Researcher: Which surface of the target, an MmcQ/YjbR family DNA-binding protein, does this antibody Fv cover?

Target: MSRELVNEICAAQPGAEWSDPWGGGHDCWKIGGKTFAVTGAVGTHVSVKTDSVEMAEFLIETGVAERAAYLHRSWVALPLDSAPDELAHRIRHSYRLVRGALPKKVQATLPSL

Starting design: VH: QVQLVQSGAEVKKPGSSVKVSCKASGGTLYKYIISWVRQAPGQGLEWMGWIMPSEVLKNYAQKFQGRVIITADESSNTAYMELNSLKSEDTAVYYCAKPNFRLIVSSSDNKKEEEEIWGQGTMVTVSS VL: DIVLTQTPLSLPVSLGDQASISCRSSQSVLNSFGSSRLHWYLQKPGQSPKLLIYKVSNRASGVPDRFSGSGSGTDFTLKISRVEAEDLGVYFCSQVGLGFRITFGAGTKLELK

Structure prediction before any mutation:
């Protein structure tokens, strides 16, 4: 249910592509070939990018999120049982950060926001 | 360069509510933490809560949980603190403040520091 | 919440004296990222508090070098090597804890004898 909600939010992002969970059970969502959200095989959290290491630490210290294992320190892991609005906000923000960092040529090939 | 300007003094009766405004100029408050602190006459400082609008996050001091509501309005660039069920003990100067975010998080040693800014304070007097 | 105990509550001085103010926390202020967010503020009569020292020992912009902060764990000290008239007022220690919850010491009034 909560995992399904996360996947619905991710799928709704313009040009978002689902990627095969190598090793089974992963949901990896990409824009322009770059990941913006990952739910691992254990399936208790979704990992998303934040603006900075400082923002990630802030979110962890407030209790909203946890350290995202195996990802850069600017990423955080959100519990799948977080409020739907919280999940949507953070997934959409991650999507926009990752999309905005793509080469301009790549961005021009993507659906409009 | 950011400045915080608060609403004027208020006199209130016990049992009523007060809503203090904190308007930012010289920058948008939407991406900042805005903290509220009060000081009763001749007393120390007491943190009430904070809001970070861009992150859709807020937190309240336990003493004020259930009585305080902190909000922000992006279009007017204004934060608000509302305190309900006023008592005479709530007579105080109420401050809003914008802390330097990079100084309050752990990992940053970035020397490009925004200055911590305090509003001028709003006196709220609760008397019967 | 962490309780901060300041001593003394009143510190009468002559100009040119050295002054020392203690702040003791009820538990360690060290967070999970290795930072002690123990700060000092000065409030002059009729003014808002102003940040003086942040993260134990760092002077805020424009703060003279006669001010110094030190300490670790639960015990922290603010020192003024030579008190000047502009230094009179109330000094507060504060800490920023989990959830970015803030507490303040009761204050130390630095005043002329």
């Amino acid at each position: 249910m909560s995992r399904e909600l996360v996947n619905e939010i991710c799928a709704a992002q313009p040009g978002a592509e689902w990627s095969d969970p190598w090793g089974g059970g992963h949901d990896c969502w990409k824009i322009g070939g770059k990941t913006f959200a990952v739910t691992g095989a254990v399936g208790t959290h979704v990992s998303v990018k934040t603006d900075s290491v400082e923002m990630a630490e802030f979110l962890i210290e407030t209790g909203v999120a946890e350290r995202a294992a195996y990802l850069h320190r600017s990423w955080v892991a959100l519990p799948l049982d977080s409020a739907p609005d919280e999940l949507a906000h953070r997934i959409r923000h991650s999507y926009r950060l990752v999309r905005g960092a793509l080469p301009k040529k790549v961005q021009a090939t993507l659906p409009s926001l | 360069q950011v400045q915080l300007v608060q609403s004027g003094a208020e006199v209130k009766k016990p049992g009523s509510s007060v809503k203090v405004s904190c308007k930012a100029s010289g920058g948008t408050l939407y991406k900042y933490i805005i903290s509220w602190v009060r000081q009763a006459p001749g007393q120390g400082l007491e943190w009430m809560g904070w809001i970070m609008p861009s992150e859709v996050l807020k937190n309240y001091a336990q003493k004020f949980q259930g009585r305080v509501i902190i909000t922000a309005d992006e279009s007017s660039n204004t934060a608000y603190m509302e305190l309900n069920s006023l008592k005479s003990e709530d007579t105080a100067v109420y401050y809003c403040a914008k802390p330097n975010f990079r100084l309050i998080v752990s990992s940053s040693d970035n020397k490009k520091e925004e200055e911590e800014i305090w509003g001028q304070g709003t006196m709220v007097t609760v008397s019967s | 919440d962490i309780v901060l105990t300041q001593t003394p509550l009143s510190l009468p001085v002559s100009l040119g004296d050295q002054a020392s103010i203690s702040c003791r926390s009820s538990q360690s202020v060290l967070n999970s990222f290795g930072s002690s967010r123990l700060h000092w503020y000065l409030q002059k009569p009729g003014q808002s508090p102003k940040l003086l020292i942040y993260k134990v020992s760092n002077r805020a912009s424009g703060v003279p070098d006669r001010f110094s902060g030190s300490g670790s764990g639960t015990d922290f000290t603010l020192k003024i090597s030579r008190v000047e008239a502009e230094d009179l007022g109330v000094y507060f220690c504060s800490q920023v804890g989990l959830g970015f919850r803030i507490t303040f010491g009761a204050g130390t009034k630095l005043e002329l004898k």

Modeller: Mainly the helix from Glu54 to Thr62, where acidic side chains flank Met55 and Phe58, plus nearby Arg90. Binder residues carry HC (heavy chain) or LC (light chain), numbered sequentially along each; unlabelled residues are the target's. All structures and binding changes here are model predictions rather than observations.

Researcher: What happens with HC V105R, LC R37Y and LC F100H?

Modeller: The mutant is predicted to be very harmful. No reliable pose emerges, so the new contacts are unknown. It gives up LC Arg37's salt bridge to Glu61 and makes the nonpolar residues against Glu54 and Phe58 polar.

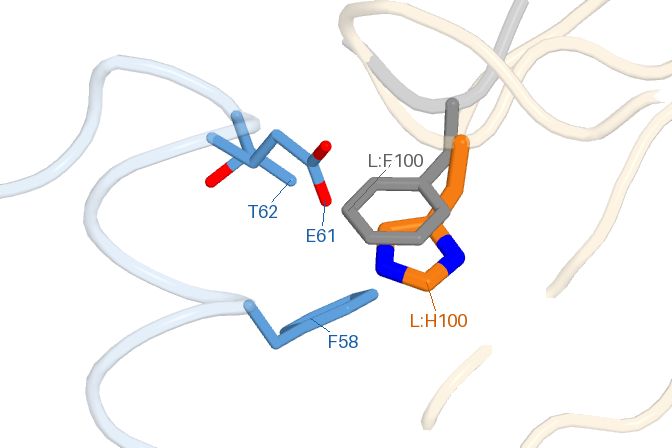
LC F100H near Phe58, Glu61 and Thr62, with the old side chain gray, the new orange and target residues blue. In every panel, a dashed line is a polar contact in that particular model; the description keeps to bonds found in a majority of the models.

Researcher: And HC I104Y with LC G99K and F100L?

Modeller: These come out ahead in the prediction and become the working design. LC Leu100 keeps phenylalanine's contacts with Phe58, Glu61 and Thr62, so an aromatic ring seems unnecessary there. HC Tyr104 newly grazes Phe58, while LC Lys99 loses glycine's backbone hydrogen bond to Glu61. No single mutation can take the credit.

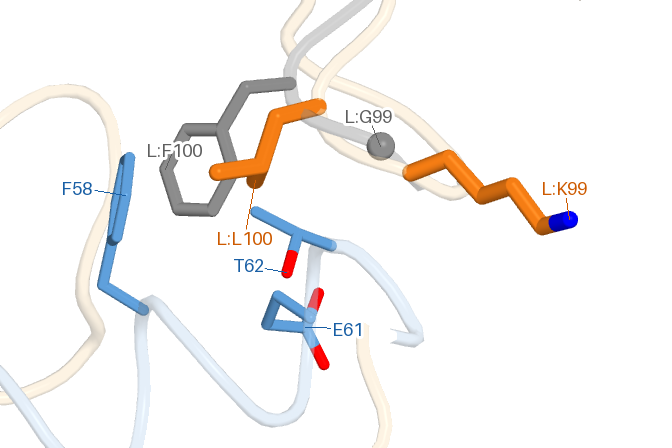
LC F100L and G99K beside Phe58, Glu61 and Thr62.

Researcher: How about HC S54Y, V105F and S108D with LC F33M?

Modeller: That is computed to be strongly unfavorable, without a trustworthy pose. HC Val105 lay against Glu54, Glu57 and Phe58, where phenylalanine may be too bulky, and HC Asp108 could repel Glu54. The mutant also replaces HC Ser54, bonded to His89, and the LC Phe33 ring covering Ile60.

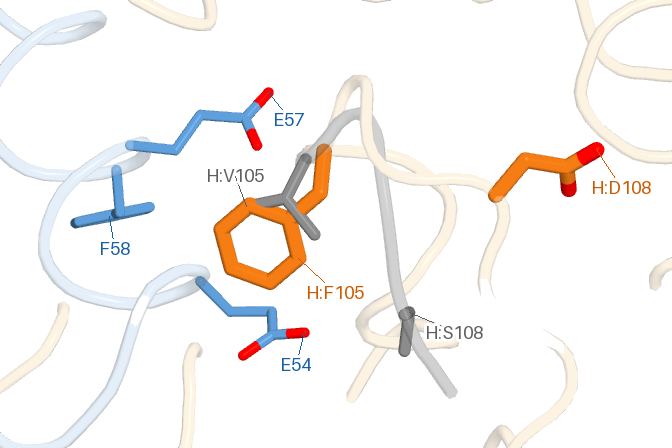
HC V105F and S108D near Glu54, Glu57 and Phe58.

Researcher: What of HC L57I with LC N31K, R37E and K99P?

Modeller: They are predicted to weaken binding greatly. HC Ile57 adds Phe58 to its Val64 contact, LC Lys31 meets Glu61, and LC Pro99 skims Thr62. But LC R37E removes the Glu61 salt bridge, and reversing charge beside this acidic helix is a plausible cost.

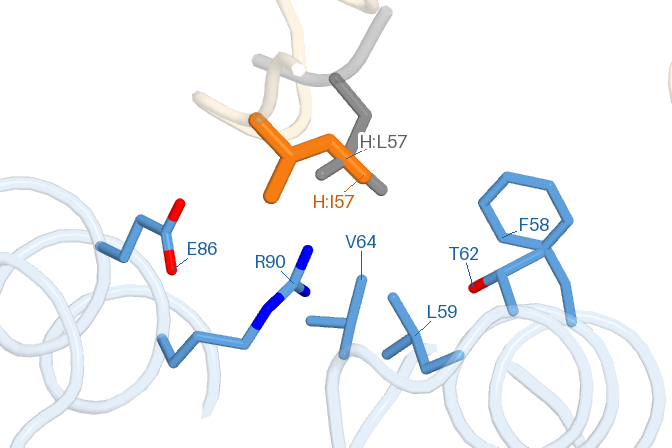
HC L57I among Phe58, Thr62 and Val64.

Researcher: And LC G97N with L98F, both in CDR-L3?

Modeller: The pair comes out behind in the prediction. Neither position had a steady contact, and both now just brush Glu61. HC Trp50 loses Thr62 and HC Val56 loses His89, suggesting an indirect cost.

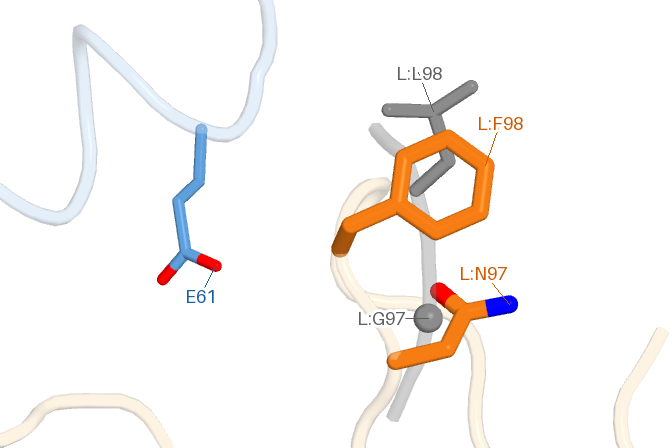
LC L98F and G97N near Glu61.

Researcher: What about HC I33L, L57N and V105N with LC K99Y?

Modeller: These are predicted to destabilize the complex substantially. HC Leu33 keeps Phe58, HC Asn57 trades Val64 for Phe58 and a hydrogen bond to Thr62, and LC Tyr99 bonds to Glu61's backbone. HC Asn105, however, loses most of valine's packing, which the new hydrogen bonds may not repay.

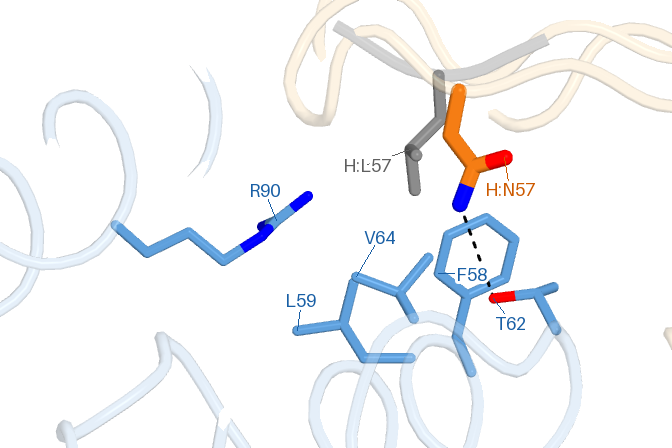
HC L57N near Phe58, Thr62 and Val64.

Researcher: How do HC V105W and S107I fare with LC F33R?

Modeller: They fall far behind in the prediction. LC Arg33 keeps Glu57 but loses Ile60 and Glu61, forming no salt bridge. HC Trp105 loses Glu57, HC Ile107 only grazes Phe58, and HC Trp50 parts from Phe58. The added bulk may disturb the fit.

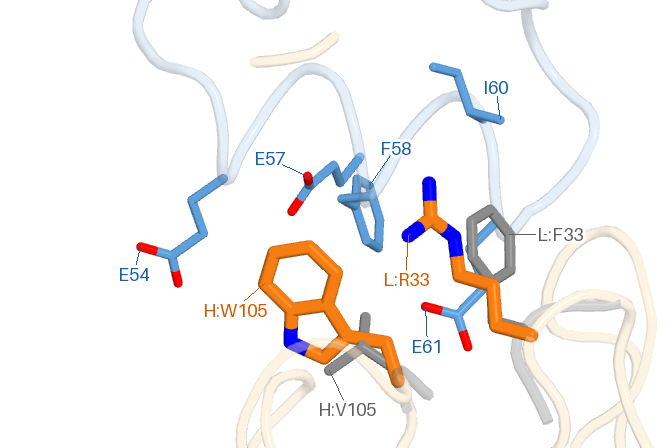
HC V105W and LC F33R along the helix from Glu54 to Glu61, with the old binder laid onto the new pose.

Researcher: And HC M52F, V56L and R102N with LC L98F?

Modeller: This mutant is predicted to strengthen binding and becomes the working design. HC Phe52 takes over methionine's contacts with Met55 and Phe58, and HC Leu56 stays against His89. Larger nonpolar groups may fill these sites better, though neither is isolated. HC 102 and LC 98 lack steady contacts before and after.

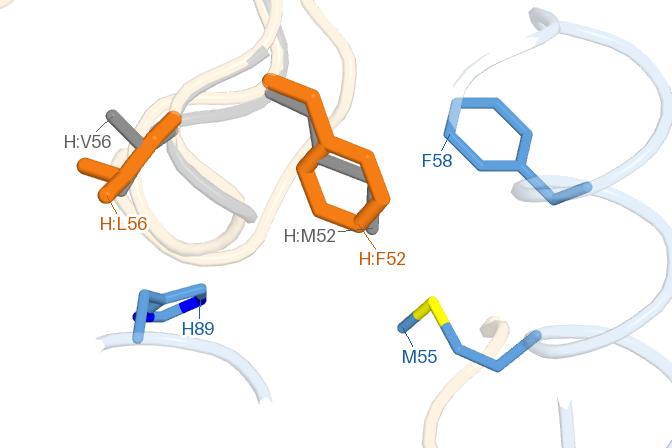
HC M52F and V56L against Met55, Phe58 and His89.

Researcher: What if HC L56V is paired with HC S107G?

Modeller: That is predicted to be harmless, with no gain, so the working design stays. Valine still reaches His89, and glycine drops serine's hydrogen bond to Glu54. Apparently neither leucine nor that bond is essential.

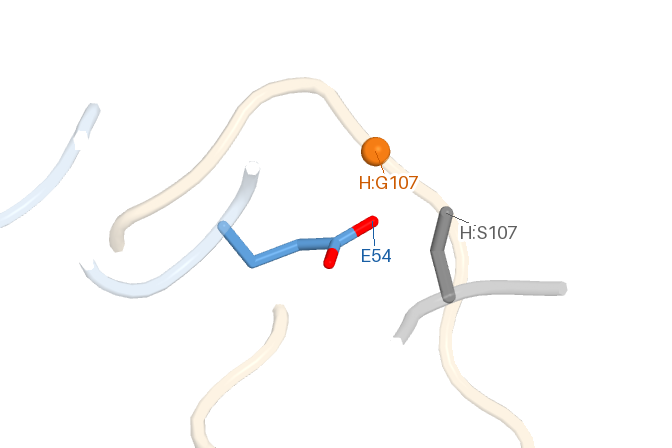
HC S107G near Glu54, with the old binder laid onto the new pose.

Researcher: And HC S107G with LC S35V?

Modeller: It is computed to be about neutral and is not kept. The Glu54 bond goes again, perhaps cheaply because water can replace it. LC 35 has no steady contact either way.

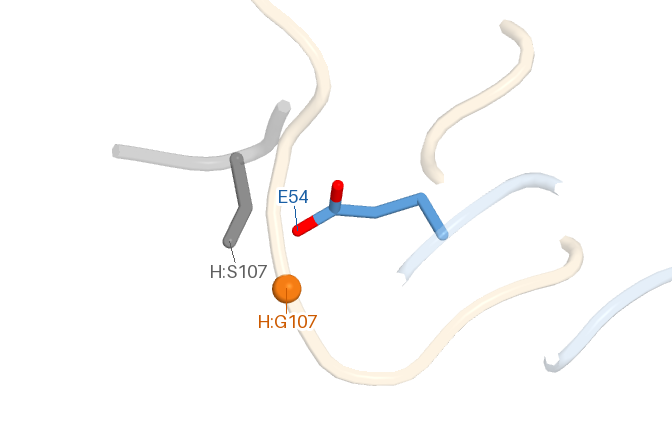
HC S107G beside Glu54, with the old binder overlaid on the new pose.

Researcher: What do HC P99I, S106P and E114A do in CDR-H3?

Modeller: They are predicted to be harmful. HC Pro106 meets Glu57 and Glu61, where serine only brushed Ser52 and Glu54, but HC Trp50 loses Phe58. HC 99 and 114 remain out of steady contact. Moving a proline may reshape the loop.

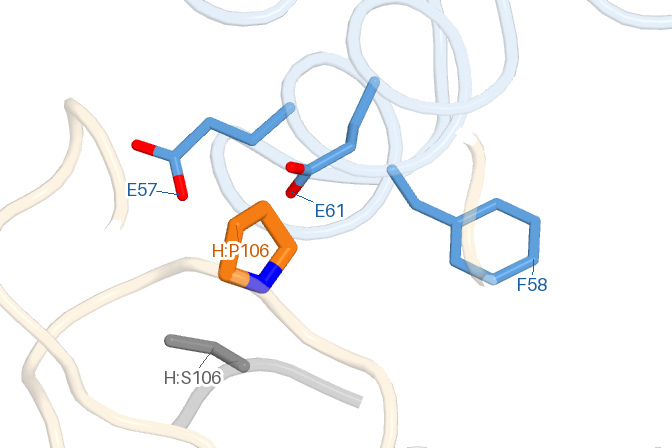
HC S106P near Glu57, Phe58 and Glu61, with the old binder laid onto the new pose.

Researcher: How about HC I33S, F52Y and V105A?

Modeller: The combination is computed to be highly unfavorable. HC Tyr52 retains Met55 and Phe58, and HC Ala105 touches Glu54, as valine lightly did. HC Ser33 loses isoleucine's contact with Phe58, probably leaving that ring less well covered.

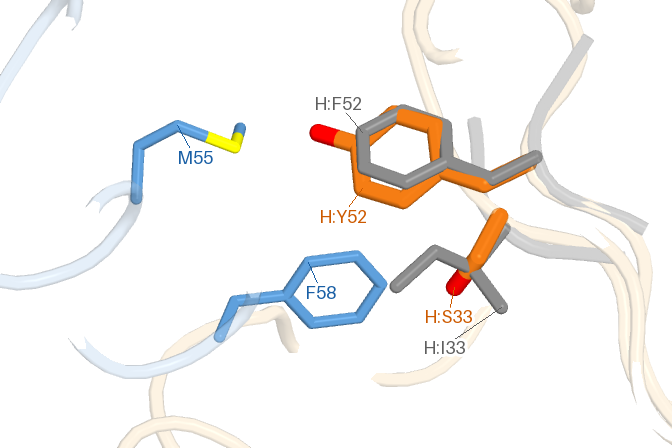
HC F52Y and I33S by Met55 and Phe58.

Researcher: And HC Y104G with S107G?

Modeller: Together they are predicted to weaken binding. In the working design HC Tyr104 rests against Asp51 and Met55, and glycine reaches neither. HC S107G again removes the Glu54 bond, but that was tolerated before, so the missing tyrosine is the likelier cause.

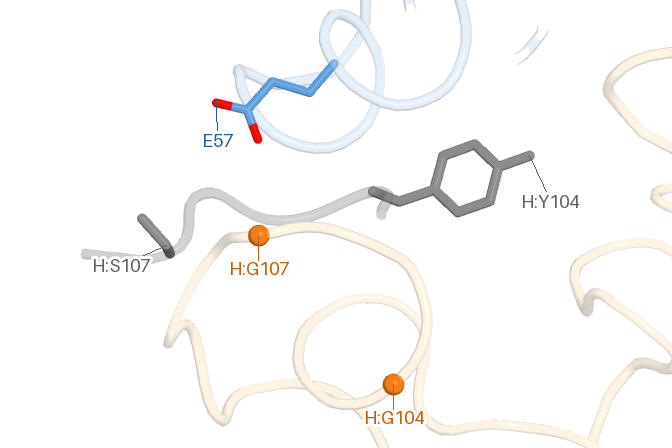
HC S107G and Y104G with Glu57, the old binder laid onto the new pose.

Researcher: What about LC N31S and L100V?

Modeller: They are predicted to stabilize the complex and join the working design. LC Val100 keeps leucine's contacts with Phe58, Glu61 and Thr62, while LC Ser31 gives up asparagine's hydrogen bond to Glu61. The contacts don't explain the gain.

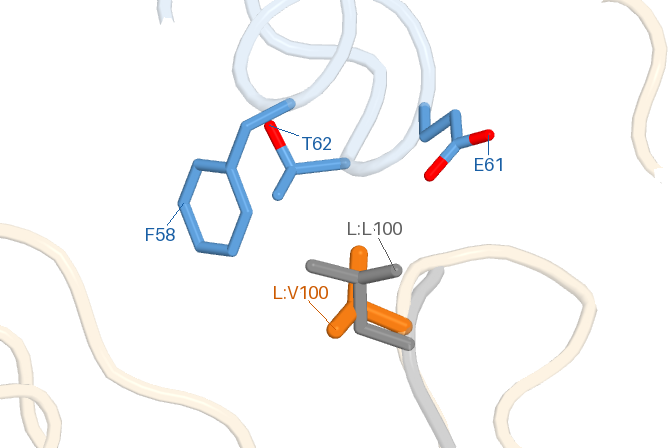
LC L100V against Phe58, Glu61 and Thr62.

Researcher: And HC E55G with LC F33H?

Modeller: These are predicted to be severely harmful, and the pose shifts. HC Gly55 keeps a backbone bond to Arg90 but loses the salt bridge and the Met55 contact. LC His33 merely grazes Glu57, where phenylalanine covered Glu57, Ile60 and Glu61. Either loss could outweigh removing a negative charge near Asp51.

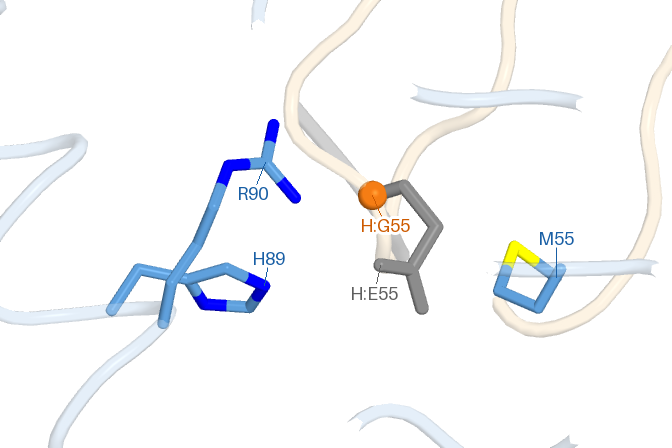
HC E55G near Met55, His89 and Arg90.

Researcher: How do HC L103I and Y104P do with LC R37K?

Modeller: They come out behind in the prediction. LC Lys37 preserves the Glu61 salt bridge. HC Ile103 keeps Met55 and Phe58 but loses Glu54 and a backbone bond to Ser52, while HC Pro104 trades Asp51 and Met55 for Glu54. CDR-H3 probably fits less well.

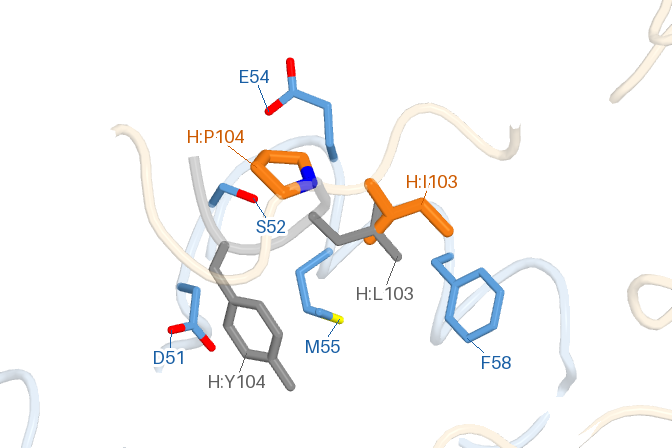
HC L103I and Y104P near Asp51, Ser52, Glu54, Met55 and Phe58.

Researcher: And HC F52G with LC K99T?

Modeller: The pair is predicted to destabilize the complex greatly, and the binder shifts. HC Gly52 loses Met55 and hardly reaches Phe58, likely leaving a gap. LC Thr99 lacks the backbone bond to Glu61 that lysine makes in the working design.

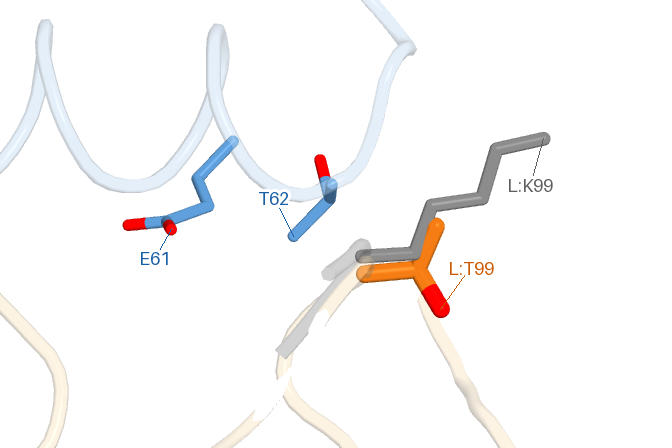
LC K99T beside Glu61 and Thr62.

Researcher: Which design is best overall, and what does this target want?

Modeller: The best carries HC M52F, V56L, R102N and I104Y with LC N31S, L98F, G99K and F100V. It comes out far ahead of the start in the prediction, with a confidently modelled interface.

Final design: VH: QVQLVQSGAEVKKPGSSVKVSCKASGGTLYKYIISWVRQAPGQGLEWMGWIFPSELLKNYAQKFQGRVIITADESSNTAYMELNSLKSEDTAVYYCAKPNFNLYVSSSDNKKEEEEIWGQGTMVTVSS VL: DIVLTQTPLSLPVSLGDQASISCRSSQSVLSSFGSSRLHWYLQKPGQSPKLLIYKVSNRASGVPDRFSGSGSGTDFTLKISRVEAEDLGVYFCSQVGFKVRITFGAGTKLELK

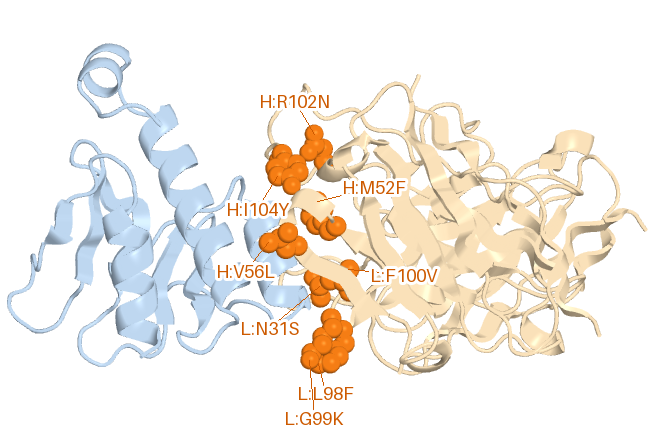
The final complex, target pale blue and binder pale orange, with side chains that differ from the start as orange spheres.

Modeller: The predictions favor nonpolar cover around Met55 and Phe58: aromatic rings at HC 50, 52 and 104, and aliphatic side chains at HC 33, HC 103 and LC 100. At the edges, they favor LC Phe33 over Ile60, leucine or valine at HC 56 against His89, and opposite charges, with HC Glu55 facing Arg90 and LC Arg37 facing Glu61. The side-chain hydrogen bonds from HC 107 and LC 31 look dispensable.

They disfavor stripping side chains from the nonpolar core, breaking those salt bridges, adding prolines to CDR-H3, and replacing HC Val105 or LC Phe33. Because every mutant combines mutations, these preferences remain inferences.